# Swapping Side Chains Against a Phage Connector Protein

The target is a phage gp6-like head-tail connector protein from an uncultured archaeon; proteins of this family help join a phage's head to its tail. The binder is a minibinder of 86 residues.

Target sequence: MATIFNTPQDVERAIAVIEWSRQYMEMNQAHISKIEYVQASLLLLRRAAGTTADLPEDRAQLVASTLKNCIKFHDLNSAEPIDPAWVSSLPALQGVRADWF

Starting binder sequence: SEREEIEKEIKEVLKRMLKRRGLEKRLNSVFNIFLDSFGDHPEFVLRVAKIGEKLGLSPAEVFDRLYLKSNGDLEEEEEELEEEEQ

The site on the target is mostly helical. It mixes nonpolar and aromatic residues (Y24, M25, F73, L76, W100) with lysines (K34, K68, K72), and two loops border it, N28 to H31 and S78 to P81. The binder meets it mainly through two of its own helices, helix 2 and helix 4.

Every structure and every outcome here is computed, not measured: each variant is judged from a predicted model of the complex and the score of its interface. Each trial makes one or more swaps in the reference, the best design so far. Swaps are carried forward only when the variant ranks higher.

## 1. Positions 29 and 68

The swaps are S29E in helix 2 and L68M in helix 4. In the reference, the binder's S29 only grazes the target's W100. L68 is busier: it packs against the target's Y24, M25, A30 and F73, and its backbone hydrogen-bonds to the backbone of H31.

The predicted effect is strongly negative, and the reference stands. The model gives no reliable placement, so the new contacts can't be read. Methionine is nonpolar like leucine, so the negative charge of E29 may be the greater disturbance, but the pair isn't separated.

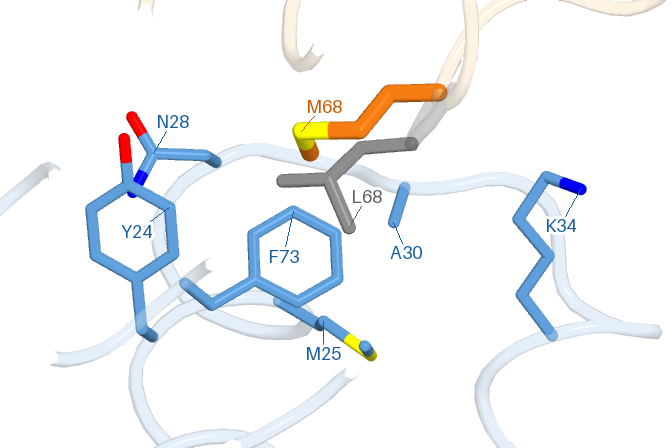
Close-up of L68M, with the old side chain in gray, the new one in orange and target residues including Y24, M25, A30 and F73 in blue. Throughout, dashed lines are the polar contacts of just the one model drawn; a bond that most other predictions lack is treated as absent in the text.

## 2. Positions 64 and 67

Both swaps are in helix 4: D64V and Y67D. The binder's D64 hydrogen-bonds to the target's Y24. Y67 packs against K34 and N69, hydrogen-bonds to N69, and makes a backbone hydrogen bond to K34.

The variant is inferior by the score, and neither swap is kept. Its predicted pose is too uncertain to show what V64 and D67 touch. One likely cost is the aromatic surface of Y67, which a small aspartate can't replace.

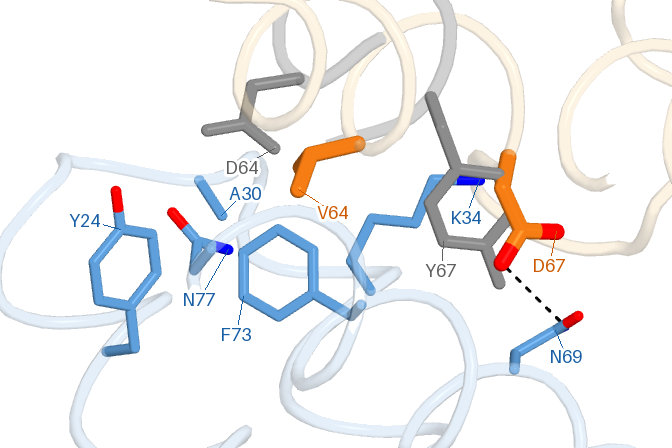
Close-up of D64V and Y67D, with target residues including Y24, K34, N69 and F73.

## 3. Positions 36, 63 and 69

Three swaps come together: D36E in helix 2, and F63M and K69L in helix 4. The binder's D36 forms salt bridges with the target's K68 and K72 and packs against K72. F63 packs against L76, while K69 has only slight contact with N28, Q29 and H31.

Predicted affinity is much lower, so the reference is unchanged. No dependable pose emerges. D36E preserves the negative charge, which perhaps makes the other two swaps likelier culprits, but nothing here isolates them.

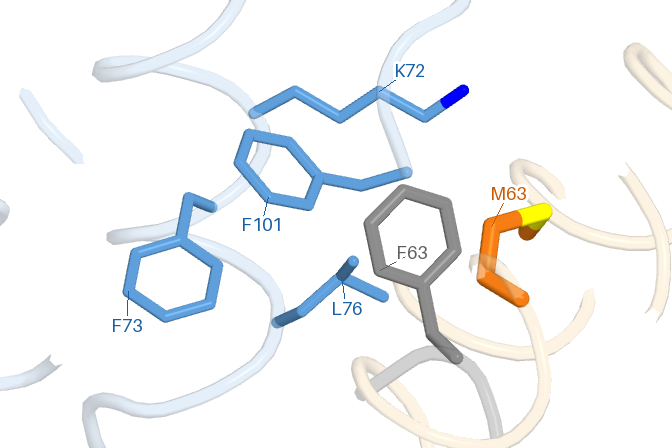
Close-up of F63M, with the target's K72, F73, L76 and F101.

## 4. Positions 60, 67 and 69

The swaps are A60S, Y67E and K69A, all in helix 4. The binder's A60 packs against the target's L76. Y67 has the K34 and N69 contacts described in trial 2, and K69 lies loosely beside N28, Q29 and H31.

This variant ranks far lower, and the reference holds. The modelled interface is unreliable. A glutamate near the target's K34 might have been expected to help, so the known contacts don't explain the size of the drop.

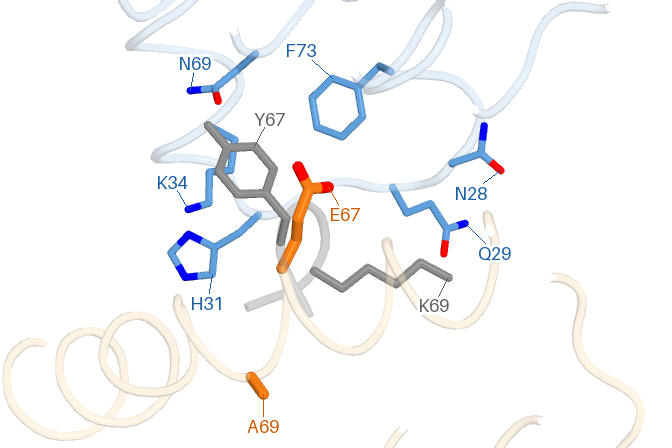
Close-up of Y67E and K69A, laid onto the earlier design's pose, with target residues including N28, H31, K34 and N69.

## 5. Positions 32, 60 and 68

Here N32S in helix 2 joins A60L and L68P in helix 4. The binder's N32 packs against the target's W100, and A60 against L76. L68 packs against Y24, M25, A30 and F73 and pairs backbone to backbone with H31.

By the score the result is greatly inferior, and all three swaps are dropped. No trustworthy contacts can be listed. Proline tends to disrupt helices, so L68P is a plausible cause, though not a proven one.

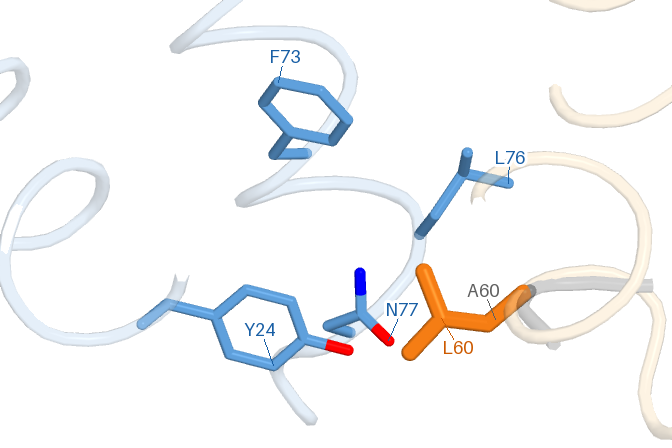
Close-up of A60L, laid onto the earlier design's pose, with the target's Y24, F73, L76 and N77.

## 6. Position 33

A single swap, I33Y, falls in helix 2. The binder's I33 packs against the target's K72, L76 and W100.

The predicted effect is negative, and large. The reference keeps its isoleucine, and the model offers no firm pose for Y33. Since this swap stands alone, the drop belongs to it; tyrosine is bulkier and more polar than isoleucine, and probably suits this spot less well.

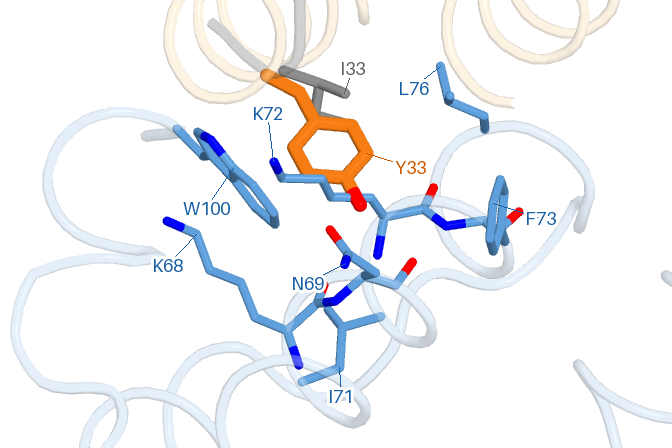
Close-up of I33Y, laid onto the earlier design's pose, with target residues including K68, K72, L76 and W100.

## 7. Position 37

The swap is S37Q, again in helix 2. The binder's S37 hydrogen-bonds to the target's K72.

The variant ranks lower, and S37 stays. What Q37 would touch remains unclear, because the predicted placement isn't dependable. Glutamine is also polar, so its greater size is the likelier problem.

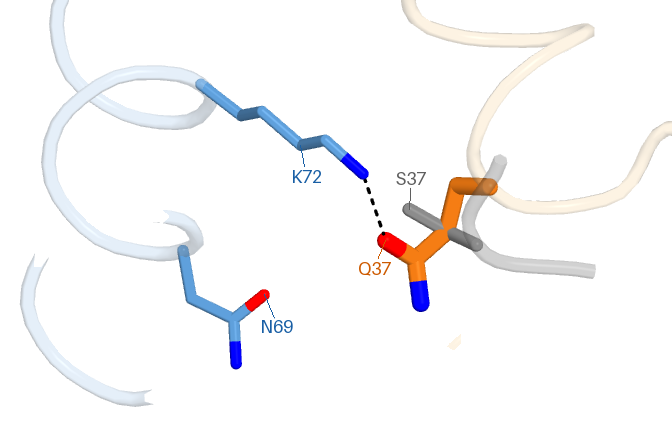
Close-up of S37Q, with the target's N69 and K72.

## 8. Position 64

Position 64 in helix 4 returns, this time alone, with D64F. The binder's D64 hydrogen-bonds to the target's Y24.

Predicted affinity is much higher, and D64F joins the reference. F64 packs against the target's Y24, M25, N28, A30 and F73. Y67 now packs against W100, while N32 and I33 lose their contacts with W100 and D36 loses its salt bridge with K68. The gain probably comes from placing a large aromatic side chain among mostly nonpolar neighbors.

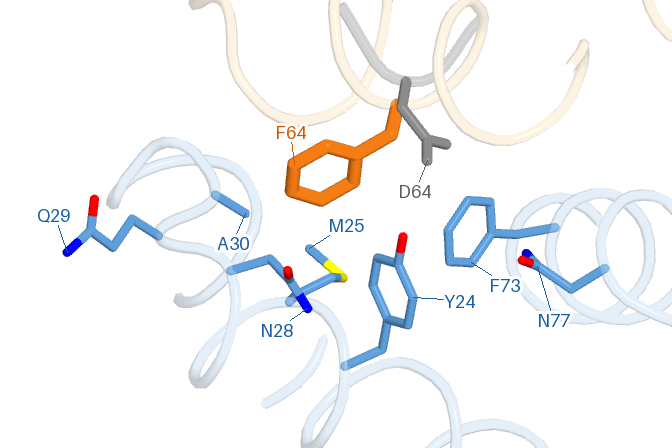
Close-up of D64F, with target residues including Y24, M25, N28, A30 and F73.

## 9. Position 26

The swap is R26F in helix 2. In the new reference, the binder's R26 hydrogen-bonds to the backbone of the target's D75 and S78 and packs against A79.

The variant is far inferior by the score, so R26 remains. Its pose can't be trusted in detail. Phenylalanine can't make the side-chain hydrogen bonds that arginine makes here, which likely accounts for much of the loss.

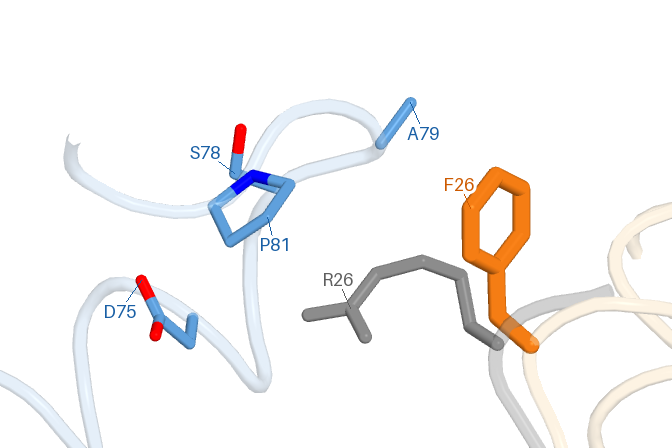
Close-up of R26F, laid onto the earlier design's pose, with the target's D75, S78, A79 and P81.

## 10. Positions 36 and 63

D36E in helix 2 is paired with F63W in helix 4. The binder's D36 packs against the target's K72 and forms a salt bridge with it. F63 packs against F73 and L76.

The variant ranks higher, and both swaps enter the reference. E36 keeps the salt bridge with K72, W63 still packs against F73 and L76, and S37 loses its hydrogen bond to K72. Tryptophan's larger aromatic surface may help beside these nonpolar residues, but the two swaps can't be credited separately.

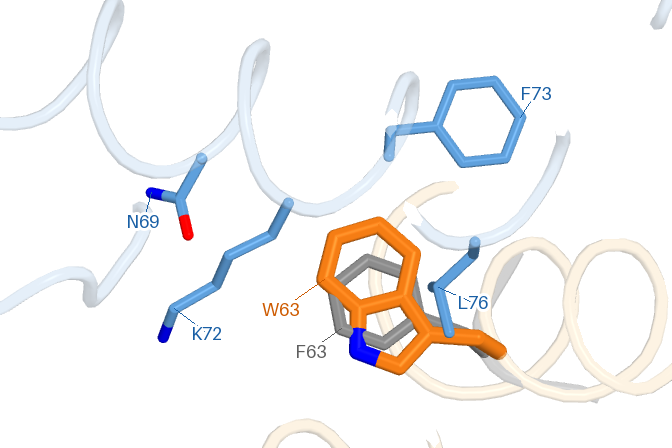
Close-up of F63W, with the target's N69, K72, F73 and L76.

## 11. Positions 29 and 70

The swaps are S29R in helix 2 and S70Q in the loop after helix 4. Neither serine has a steady contact with the target.

The predicted effect is strongly negative, and neither swap is carried forward. Yet R29 gains hydrogen bonds to the backbone of the target's D75 and S78, while Q70 still touches nothing steadily. The whole pose shifts: R26 loses its hydrogen bond to the backbone of D75 and its packing on P81, and L23 leaves A79, though I33 regains W100 and S37 regains K72. The contacts alone don't explain so large a drop.

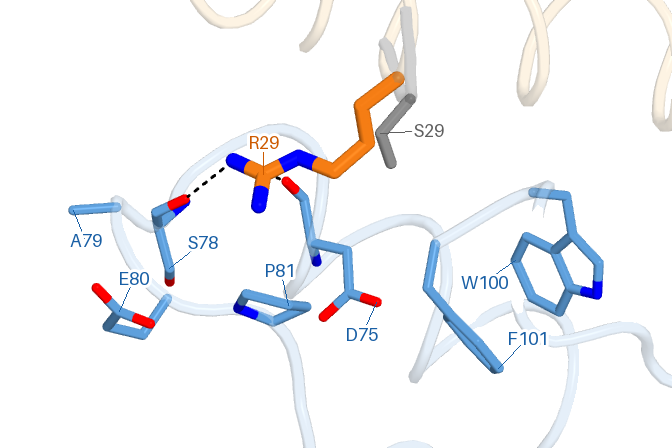
Close-up of S29R, with target residues including D75, S78, A79 and P81.

## 12. Positions 64, 67 and 69

Three helix 4 swaps are made: F64N, Y67F and K69L. The binder's F64 packs against the target's Y24, M25, N28, A30 and F73. Y67 packs against W100 and hydrogen-bonds to the backbone of A98. K69 has only faint contact with N28 to H31.

Predicted affinity is far lower, and the reference stays put. The new interface isn't resolved with confidence. Asparagine is smaller and more polar than phenylalanine, so F64N probably contributes, in a share that can't be fixed.

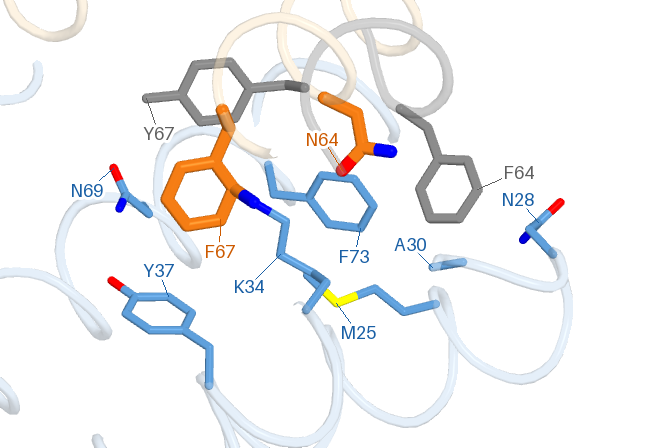
Close-up of F64N and Y67F, with target residues including M25, A30, K34, N69 and F73.

## 13. Positions 67 and 70

Y67F is tried with S70Q. The binder's Y67 has the W100 packing and A98 hydrogen bond seen in trial 12, and S70 has no steady contact.

The pair ranks far lower, leaving the reference as it was. No reliable contacts can be given for F67 or Q70. Losing tyrosine's hydroxyl removes the hydrogen bond to A98, but whether that or S70Q matters more is unsettled.

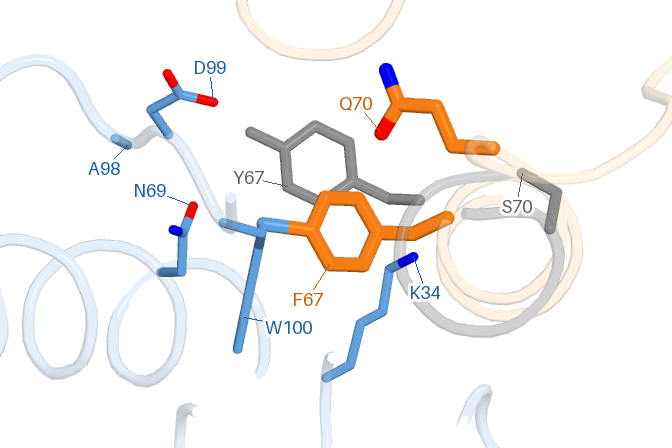
Close-up of Y67F and S70Q, with target residues including K34, N69, A98 and W100.

## 14. Position 66

The swap is L66M in helix 4. The binder's L66 has no steady contact with the target.

By the score the variant is level with the reference, so L66 is retained. M66 also lacks a steady contact, although E36 gains a salt bridge with the target's K68. One nonpolar residue replaces another away from the interface, which fits the lack of change.

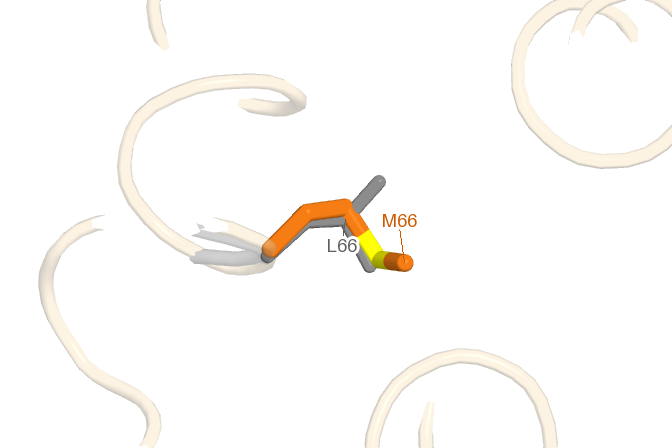
Close-up of L66M, with no target residue near enough to be drawn.

## 15. Position 71

N71S changes the loop after helix 4. The binder's N71 packs against the target's H31 and hydrogen-bonds to S33 and K34.

The variant is much inferior by the score, and N71 is kept. Its modelled pose is too doubtful to interpret. Serine is polar but smaller, so it likely can't maintain all of asparagine's contacts.

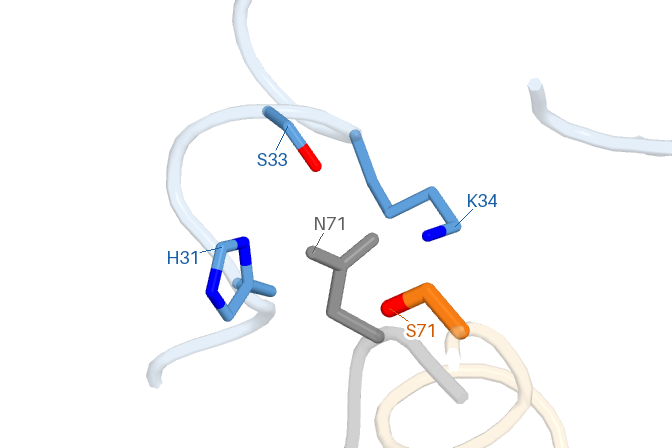
Close-up of N71S, laid onto the earlier design's pose, with the target's H31, S33 and K34.

## 16. Positions 26, 37 and 68

The swaps are R26K and S37V in helix 2, and L68N in helix 4. The binder's R26 hydrogen-bonds to the backbone of the target's D75 and S78 and packs against A79 and P81. S37 lies at the edge of K72. L68 packs against M25, K34 and W100 and keeps its backbone pairing with H31.

A large negative effect is predicted, and all three swaps are discarded. No confident contacts replace the old ones. L68N puts a polar side chain where a nonpolar one was packed, a likely but unisolated cost.

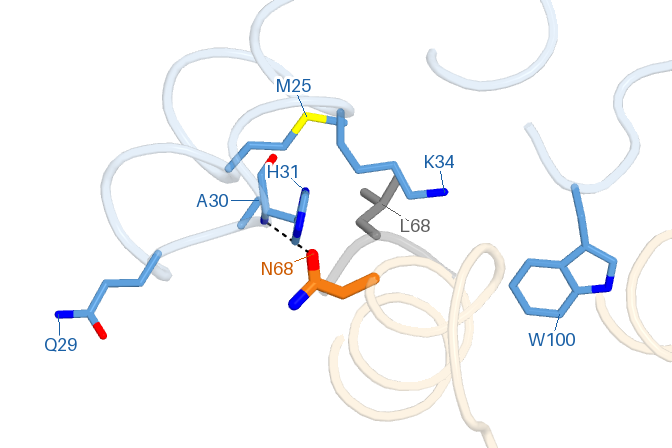
Close-up of L68N, with target residues including M25, H31, K34 and W100.

## 17. Position 26

R26Y now tests helix 2 on its own. The binder's R26 has the same contacts as in trial 16.

The variant ranks far lower, so the arginine stays. Y26 has no dependable predicted placement. Like phenylalanine in trial 9, tyrosine lacks arginine's long, positively charged side chain, which probably matters here.

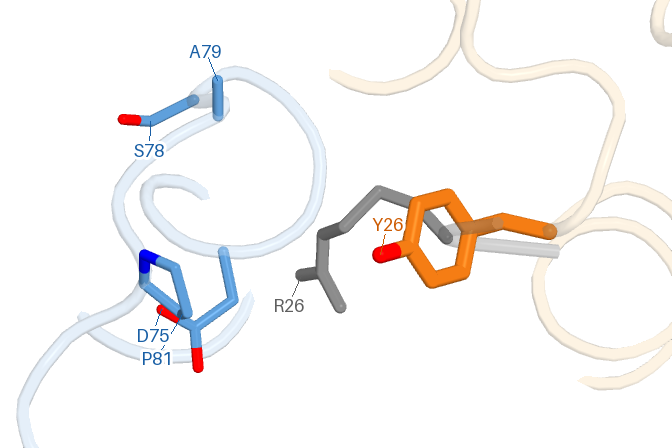
Close-up of R26Y, with the target's D75, S78, A79 and P81.

## 18. Positions 29, 67 and 68

S29R in helix 2 is combined with Y67F and L68F in helix 4. The binder's S29 has no steady contact. Y67 packs against the target's W100 and hydrogen-bonds to the backbone of A98. L68 packs against M25, K34 and W100 and pairs with the backbone of H31.

Predicted affinity is higher, and all three swaps are carried forward. R29 hydrogen-bonds to the backbone of the target's D75, S78 and A79 and packs against P81. F67 packs against N69 and makes a backbone hydrogen bond to K34. F68 packs against M25, N69 and F73 and keeps the H31 pairing. I33 gains D75 and W100, and E36 gains a salt bridge with K68, while R26 gives up its hydrogen bonds to D75 and S78, and L23 its packing on A79. The new arginine contacts may outweigh those losses, but the trio can't be divided.

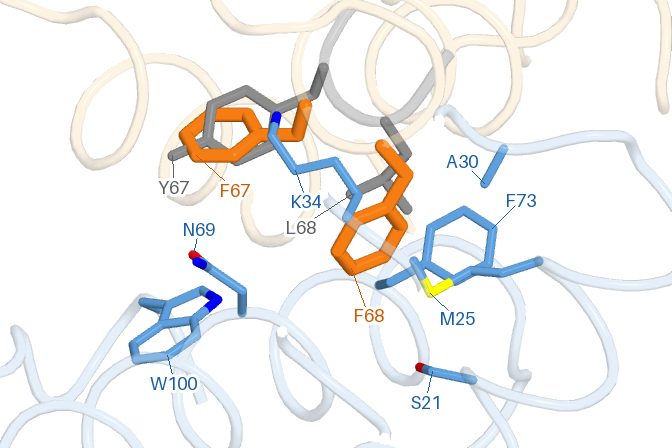
Close-up of Y67F and L68F, with target residues including M25, K34, N69, F73 and W100.

## 19. Positions 29 and 68

The swaps are R29M in helix 2 and F68L in helix 4. The binder's R29 and F68 have the contacts just described in trial 18.

The variant is far inferior by the score, and the reference is unchanged. M29 only packs against the target's D75. L68 packs against M25, F73 and W100 and keeps its pairing with H31. R26 regains hydrogen bonds to the backbone of D75 and S78 and adds one to L76, but loses A79, and I33 loses D75 and W100. Methionine can't replace arginine's side-chain hydrogen bonds, a likely part of the loss, though F68L is not excluded.

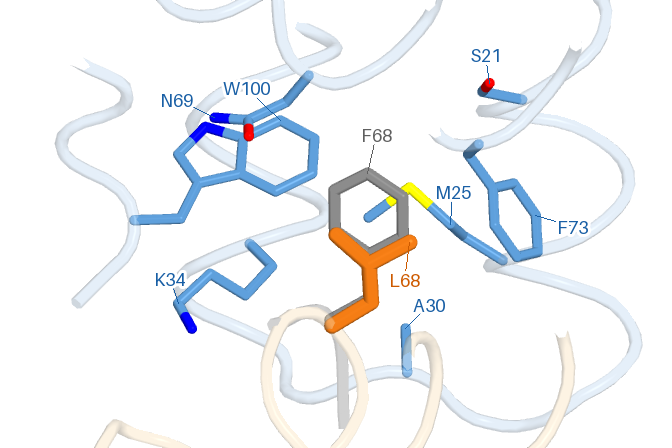
Close-up of F68L, with target residues including M25, N69, F73 and W100.

## The best design overall

The best design is the reference from trial 18. It carries D64F, D36E, F63W, S29R, Y67F and L68F, and ranks far higher than the start, with a confident predicted interface.

Final binder sequence: SEREEIEKEIKEVLKRMLKRRGLEKRLNRVFNIFLESFGDHPEFVLRVAKIGEKLGLSPAEVWFRLFFKSNGDLEEEEEELEEEEQ

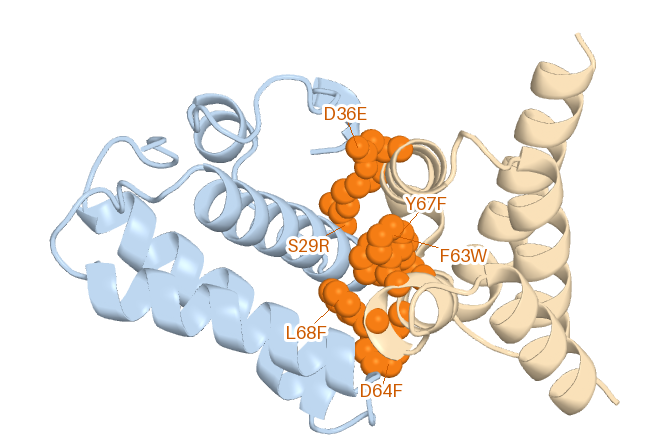
The whole final complex, with the target in pale blue, the binder in pale orange and the side chains that differ from the start as orange spheres.

## What this target wants from a binder

The predictions favor a nonpolar, aromatic face on helix 4. The clearest lesson is at position 64, where phenylalanine alone brings a large gain beside the target's Y24, M25, A30 and F73. Tryptophan at 63 and phenylalanine at 67 and 68 belong to the best design, but each arrived with other swaps. Y67F also sits in two losing combinations, so its own value is open.

On helix 2, position 33 favors isoleucine over tyrosine, near the target's K72, L76 and W100. Position 26 favors arginine over either aromatic tried. Arginine at 29 looks useful for its hydrogen bonds to the backbone of D75, S78 and A79, but it both wins and loses in company. An acid at 36 suits the target's K68 and K72, and at 37 a small serine is preferred to glutamine.

In the loop, asparagine at 71 is worth keeping beside the target's H31. It seems wise to avoid proline or asparagine at 68, and to be wary of S70Q and of changes at K69, which appear only in losing combinations. None of those has been tested alone, so they remain suspicions, and whether any of these designs truly binds is unknown.